The starting design was a 90-residue, three-helix minibinder that lay along the helices of Protein GrpE from an Acidobacteriota bacterium. Every structure and binding outcome described here was computed, and none was measured.

Target: MTERDDPKKNLDDDAYVIEDSGETLESFDLEAEERSAQPAEEATGIAPVAESAQVEELRRENKELRDRLLRSRADIDNFRKRTEREKQDFYRYALADIMRELLPVLDNFERALAASAQSAQDILVGVDLIYKQLSDVLGKAGLRPVDEEGVPFDPSIHEAVARDEESPLPAHSVATILQKGYMLNERLVRPAMVRVSTGSAAPETASSAEDNDGEAES

Starting design: SGIAERVREIFRDLKKIRRKVLEGALNDEWDRDDVREFNRLQREAIKLIREVMAEEDPEKKFEAQIAILIGVLELVEIHLKYQKLEKELN

Co-folded model of the target and the binder:
């Protein structure tokens, strides 16, 4: 069996070694190629250049093959990274658009559940169970409501659509959630529409210079 | 009603293609054609959801809204199932 096995026996991590050229070709002798009869043919410079040119051509081909191998590995690595990113985006966000379109349906159910007068109790119980189950499952998938009252107003997740001058909360606090906002993981799906408090419950010194002292030129 | 059955049909198709995409991902077979088909069906589902929200018959609208909620719930449950399976394989 003269076939060489794979170079997998090379355990070193930095070299892809193909050493068949010299040993497998022991009957192939580079010194026999020198054929001592050829070096004087047509200008001696050509003969040494011809042998050096053959070695240089083989080295150039070897370099080209190694460069192609490295480029191919880089292409494979880039493809794997892109594919993994696409998988992660699909896991995290593939449902974002349909979840956005679901939110008005959730709002309608919340409104119906809040309107309690004279309605059939059994229907409301069933709708409430469905709403809670769906909210729980959506939460497990990363959908989080923006619905906390009493917190400072945050324009990155809240949209102020009204003021509340009767709230006991500090100024610029979320007094009422008029429509829940939602986040899907790190992405805002829609902001919460909120009523913002205009001042504290203690109207002691609304005349103080609270306007713009910290406005600063920063 | 007819619009509720259309909702159930489109979500049935969405579940099939989403399962196919996610099963392929578990087997290192990320098929971009299947992802495109999922996105196409999702766009059709979004159009149907908007049609449901414009429905004037309250009984037809309510039935279709329930179908939408159930369909989305099932899509999310498929996602959570395959997310857990992926973690267990790693």
């Amino acid at each position: 069996m003269t076939e060489r096995d794979d170079p997998k026996k090379n355990l070193d991590d930095d070299a892809y070694v193909i050493e068949d050229s010299g040993e497998t070709l022991e009957s192939f002798d580079l010194e026999a190629e020198e054929r001592s009869a050829q070096p004087a043919e047509e200008a001696t410079g050509i003969a040494p250049v011809a042998e050096s040119a053959q070695v240089e051509e083989l080295r150039r081909e070897n370099k080209e093959l190694r460069d192609r191998l490295l480029r191919s590995r880089a292409d494979i690595d880039n493809f794997r990274k892109r594919t993994e990113r696409e998988k992660q985006d699909f896991y995290r966000y593939a449902l974002a658009d349909i979840m956005r379109e679901l939110l008005p349906v959730l709002d309608n159910f919340e409104r119906a559940l809040a309107a309690s007068a004279q309605s059939a109790q059994d229907i409301l119980v069933g709708v409430d169970l469905i709403y809670k189950q769906l909210s729980d499952v959506l939460g497990k998938a990363g959908l989080r409501p923006v619905d906390e009252e009493g917190v400072p107003f945050d324009p990155s997740i809240h949209e102020a659509v009204a003021r509340d001058e009767e709230s006991p909360l500090p100024a610029h606090s979320v007094a009422t959630i008029l429509q829940k906002g939602y986040m899907l993981n790190e992405r805002l799906v829609r902001p919460a529409m909120v009523r913002v408090s205009t001042g504290s419950a203690a109207p002691e010194t609304a005349s103080s210079a609270e306007d713009n002292d910290g406005e600063a030129e920063s | 009603s007819g619009i509720a059955e259309r909702v159930r049909e489109i979500f049935r198709d969405l579940k099939k293609i989403r399962r196919k995409v996610l099963e392929g991902a578990l087997n290192d077979e990320w098929d971009r054609d299947d992802v495109r088909e999922f996105n196409r069906l999702q766009r059709e589902a979004i159009k149907l959801i908007r049609e449901v929200m414009a429905e004037e018959d309250p009984e037809k609208k309510f039935e279709a809204q329930i179908a939408i909620l159930i369909g989305v719930l099932e899509l999310v449950e498929i996602h959570l199932k395959y997310q857990k399976l992926e973690k267990e394989l790693n």

The binder's first helix and following loop covered the target's F90 and Y91. Its second helix ran past the target's I98, with salt bridges to target E86 and E101, and its third followed a hydrophobic strip including target L102, F109 and L134. Each design was made from the best so far, called the parent sequence. All mutations were in the binder.

L69I changed a third-helix leucine that touched the target's L102, V105, F109 and L134. By the model, binding was about as likely as before, and the parent sequence stayed. Isoleucine traded target L102 for I130, apparently an even exchange of hydrophobic contacts.

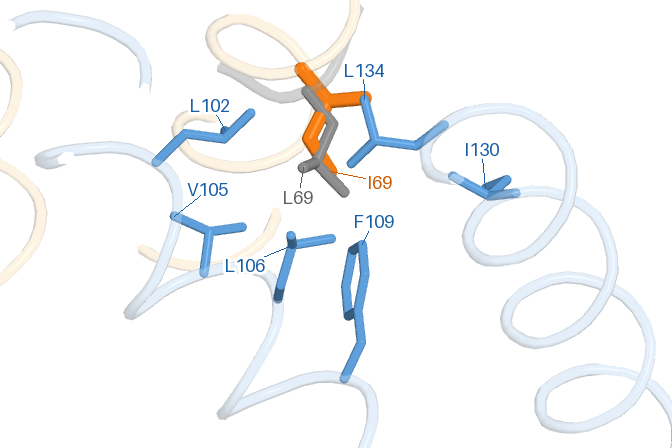
L69I near target L102, F109, I130 and L134, with the old side chain gray, the new one orange and target residues blue. Each close-up shows one of several predicted models, with close polar atoms joined by dashes; some don't hold up in repeat predictions, and the text doesn't count them.

L69R put a charge at the same hydrophobic site. The predicted chance of binding was again little changed, and leucine was kept. This design could not be placed reliably, so the tie was weak evidence that arginine fitted.

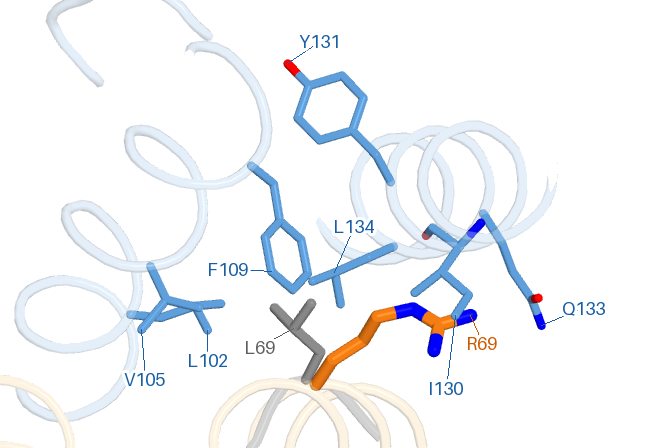
L69R laid onto the parent's pose, near target L102, F109 and L134.

V72M lengthened a third-helix residue whose only partner was target L102. The model judged this design far more likely to bind, and it became the parent sequence. Methionine reached target I98 and L134 as well as L102, while binder I66, I70 and L80 gained contacts. Its flexible chain probably filled space between the target's helices that valine had left empty.

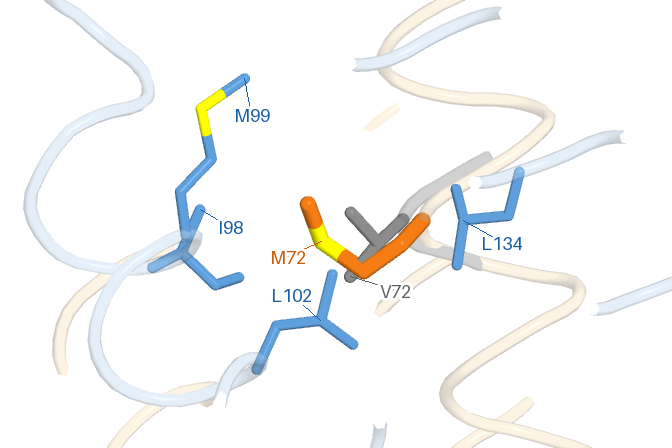
V72M among target I98, L102 and L134, with the old binder laid onto the new pose.

Q42E altered a second-helix glutamine that rested on target I98 and hydrogen-bonded to the backbone of A94 and I98. Binding became far less likely in the model, and the mutation was dropped. No dependable pose emerged. Glutamate cannot donate hydrogen bonds to backbone carbonyls as glutamine can, which may explain the loss.

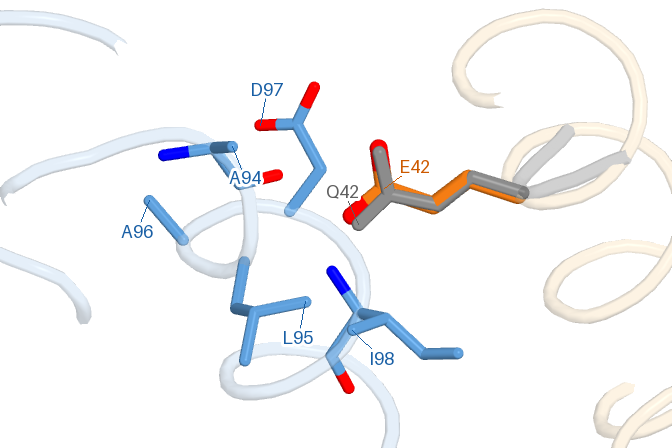
Q42E laid onto the parent's pose, beside target A94, D97 and I98.

F38E and V76W came together, replacing a second-helix ring against target F90, A94 and L95 and a third-helix valine against target V137 and L138. The pair was much less likely to bind, by the model, and was discarded. Its placement was uncertain. A buried charge, an oversized ring or both could have been responsible.

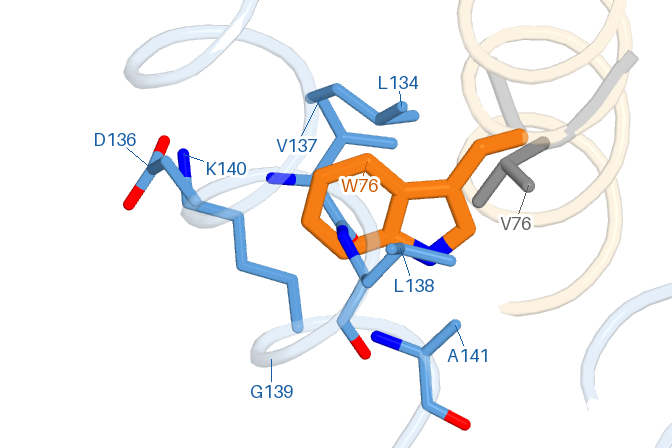
V76W laid onto the parent's pose, near target V137, L138 and A141.

Q83R changed a glutamine late in the third helix that had no consistent target partner. The model rated this design more likely to bind, and it was carried forward. Arginine hydrogen-bonded to the backbone of target K140, suggesting that its extra reach helped at the edge of the interface.

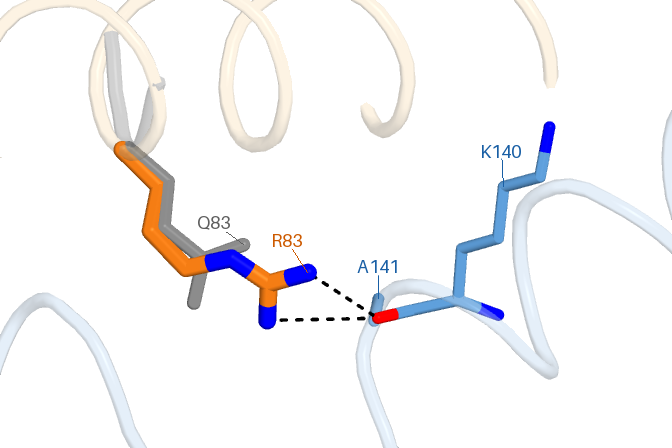
Q83R beside target K140 and A141.

V21L enlarged a first-helix residue lying against target F90. The predicted likelihood of binding fell sharply, so valine stayed. Leucine still met F90, but binder V35 lost that contact, and binder W30 lost its packing and hydrogen bond with target E86. The added bulk may have pushed these neighbours away.

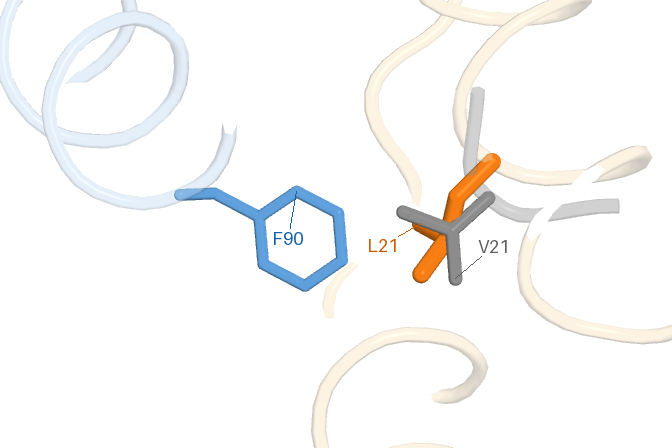
V21L against target F90.

M72Y placed an aromatic ring where methionine touched target I98, L102 and L134. By the model, this design was far less likely to bind, and it was set aside. With no trustworthy pose, the cause was uncertain, but a rigid ring with a polar tip may have fitted the hydrophobic site poorly.

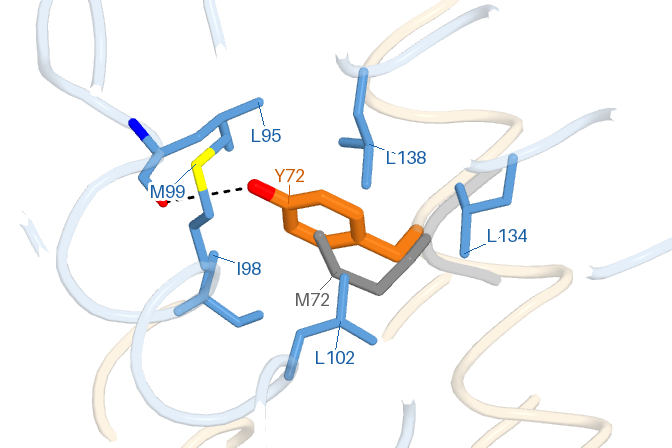
M72Y among target I98, M99, L102 and L134.

R18K exchanged one positive residue for another where the first helix met target L95. Modelled binding was neither more nor less likely, and the parent sequence stood. Lysine kept the L95 contact, presumably because both side chains have a similar hydrocarbon stem.

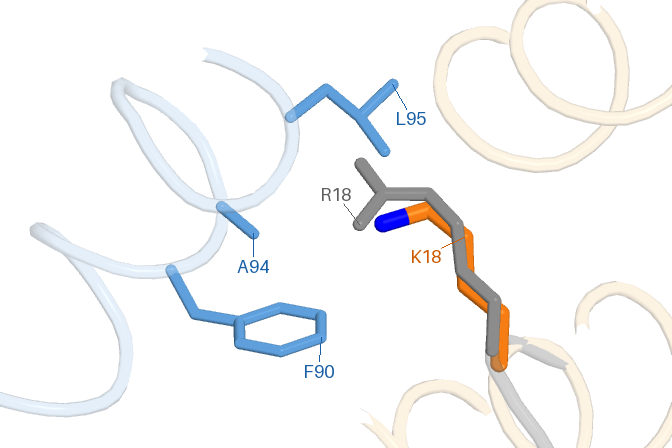
R18K near target F90, A94 and L95.

F62Y and I66N added polarity early in the third helix, where F62 touched target F109 and I123, and I66 touched target F109 and V127. Together they made binding far less likely in the model, and neither was kept. The binder took a different pose, with Y62 hydrogen-bonded to target Q88 and N66 to target Y91. The patch around F109 probably preferred nonpolar partners, though the two effects could not be separated.

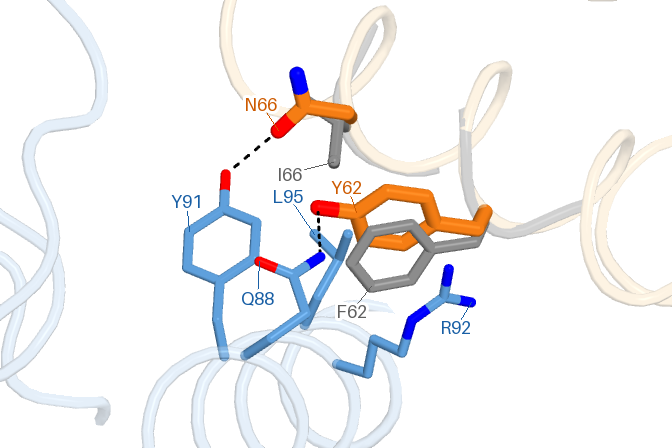
F62Y and I66N near target Q88, Y91, R92 and L95, with the old binder laid onto the new pose.

Q65V shortened a third-helix glutamine that lay against target V105 and F109 and hydrogen-bonded to N108. The design came out much less likely to bind in the prediction, and glutamine remained. Valine reached only F109, and binder I49, R50 and F62 also lost packing contacts. Glutamine's length and polar tip may both have helped seat this region.

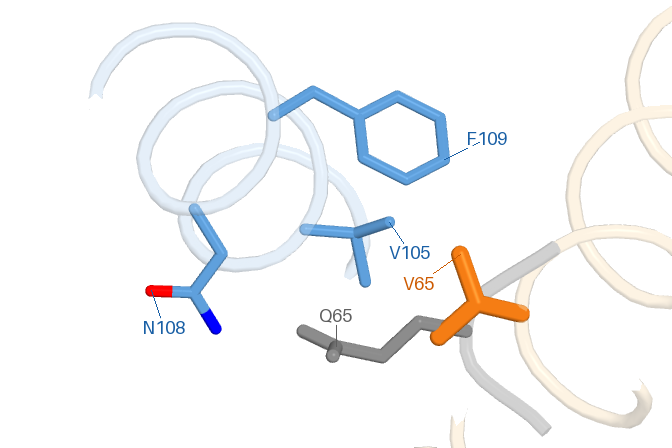
Q65V beside target V105, N108 and F109.

L22F replaced a first-helix leucine against target F90 and Y91. The model saw essentially the same chance of binding, so the mutation was not adopted. Phenylalanine met the same two rings, and its larger surface seemed to add little.

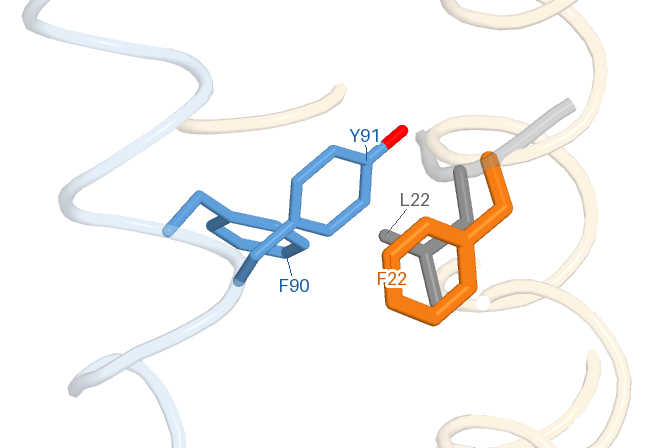
L22F against target F90 and Y91.

F62W enlarged the third-helix ring that touched target F109 and I123. This design was more likely to bind, by the model, and became the parent sequence. Tryptophan contacted target F109, A112, L124 and V127, probably covering more of the hydrophobic patch.

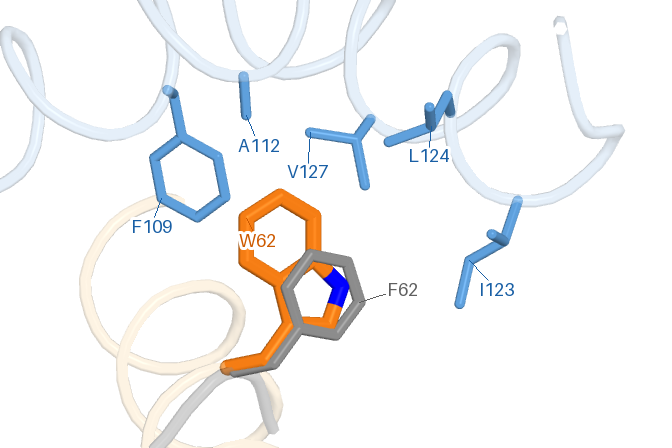
F62W among target F109, A112, I123, L124 and V127.

R18A and I46A trimmed the arginine beside target L95 and a second-helix isoleucine against target D97, I98 and E101. Predicted binding became more likely, and both were carried forward. A18 had no lasting contact and A46 touched only E101, but binder A25 gained packing with target K87, and binder H79 with target F90 and L95. Smaller side chains may have let the helices settle closer, although neither mutation was tested alone.

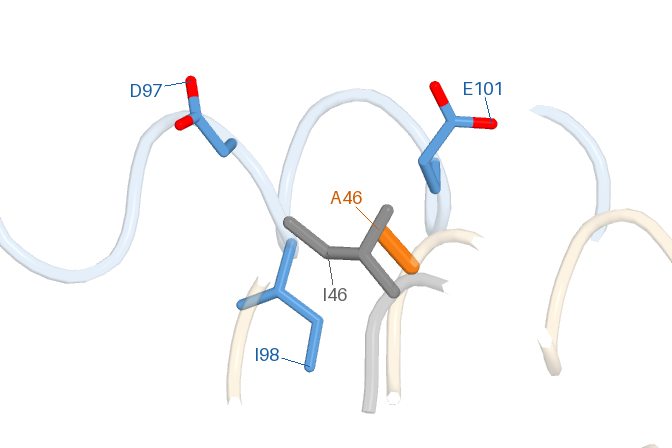
I46A beside target D97, I98 and E101.

M72K swapped the methionine among target I98, L102 and L134 for a charged chain of similar length. The model found binding far less likely, and methionine was retained. No reliable arrangement was predicted. Burying a charge among hydrophobic residues was the likely cost, suggesting that length and flexibility alone were not enough.

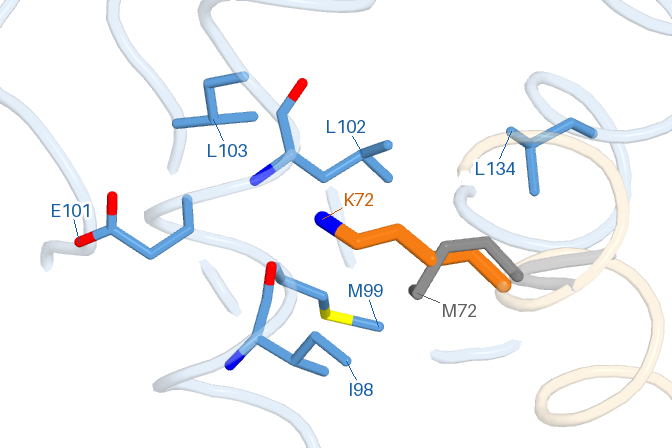
M72K laid onto the parent's pose, near target I98, L102 and L134.

D28E and E86D resized two binder acids. D28, in the loop, formed a salt bridge with target K87, while the third helix's E86 touched target Y91 near the like-charged target E84. The computed prospects of binding held level, and the parent sequence was unchanged. E28 lost the bridge, but D86 formed one with K87 and hydrogen-bonded to Y91, so loss and gain may have cancelled.

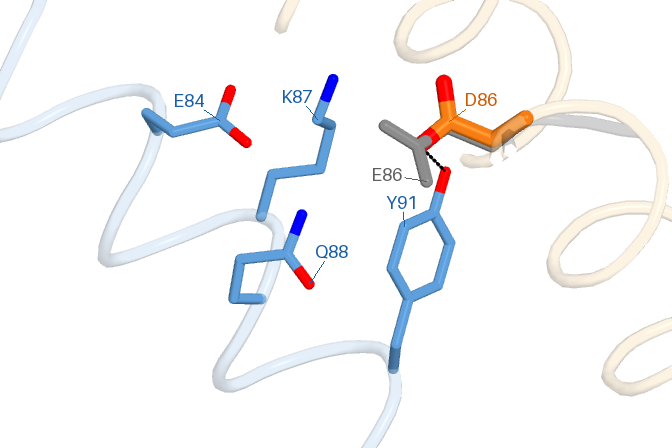
E86D near target E84, K87 and Y91.

L69Y enlarged the leucine that by then touched target F109, I130 and L134. It left the design far less likely to bind, by the model, and was rejected. Tyrosine kept those partners and added target L102, V105, L106 and Y131, while binder I66 and I70 lost their contacts with target V127 and I130. The ring may have gained its contacts by displacing its neighbours.

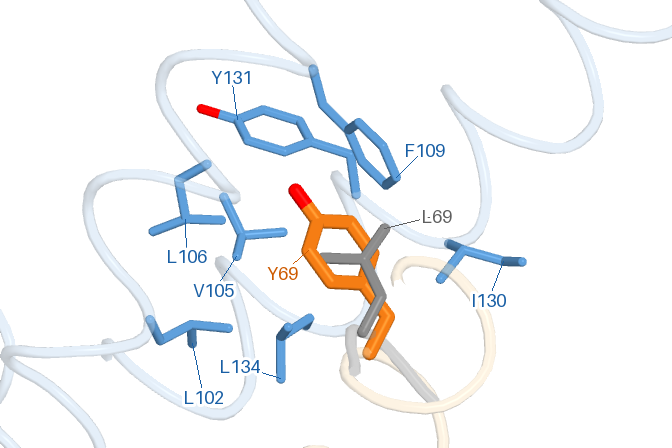
L69Y among target L102, L106, F109, I130 and Y131.

The best design combined R18A, I46A, F62W, V72M and Q83R. By the model, it was far more likely to bind than the starting design, and its interface was predicted with confidence.

Final design: SGIAERVREIFRDLKKIARKVLEGALNDEWDRDDVREFNRLQREAAKLIREVMAEEDPEKKWEAQIAILIGMLELVEIHLKYRKLEKELN

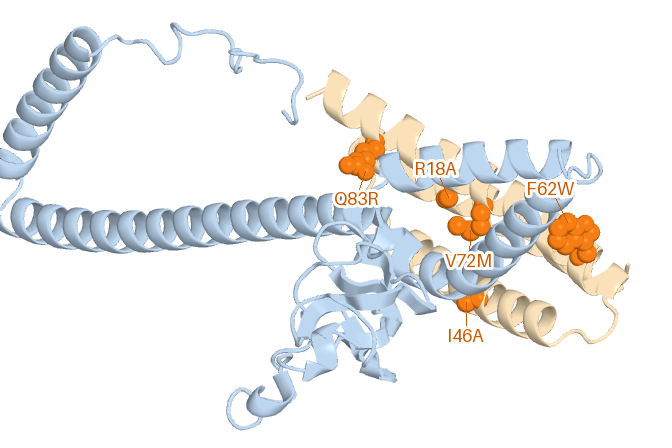
The final complex, with the target pale blue, the binder pale orange and side chains that differ from the start as orange spheres.

Overall, the predictions favored a fitted hydrophobic face along the target's helices. The clearest preference was for flexible, uncharged methionine at binder position 72, reaching target I98, L102 and L134, where valine, tyrosine and lysine all fared far worse. They also favored tryptophan at 62 over the target's F109 patch, and glutamines at 42 and 65 for hydrogen bonds to the target's backbone and N108. Arginine at 83 helped, though it lay against target Y91 in the final design, so its bond to K140 may not have been the reason. Alanines at 18 and 46 were favored as a pair.

The predictions argued against extra bulk at binder positions 21 and 69, where valine and leucine sufficed, and against the charged mutations at 42 and 72. F38E with V76W, and F62Y with I66N, were disfavored as pairs, leaving nonpolar residues at all four sites, and a compact one at 76, the better-supported choice. Larger side chains tended to be favored when they reached new target surface without costing their neighbours much contact.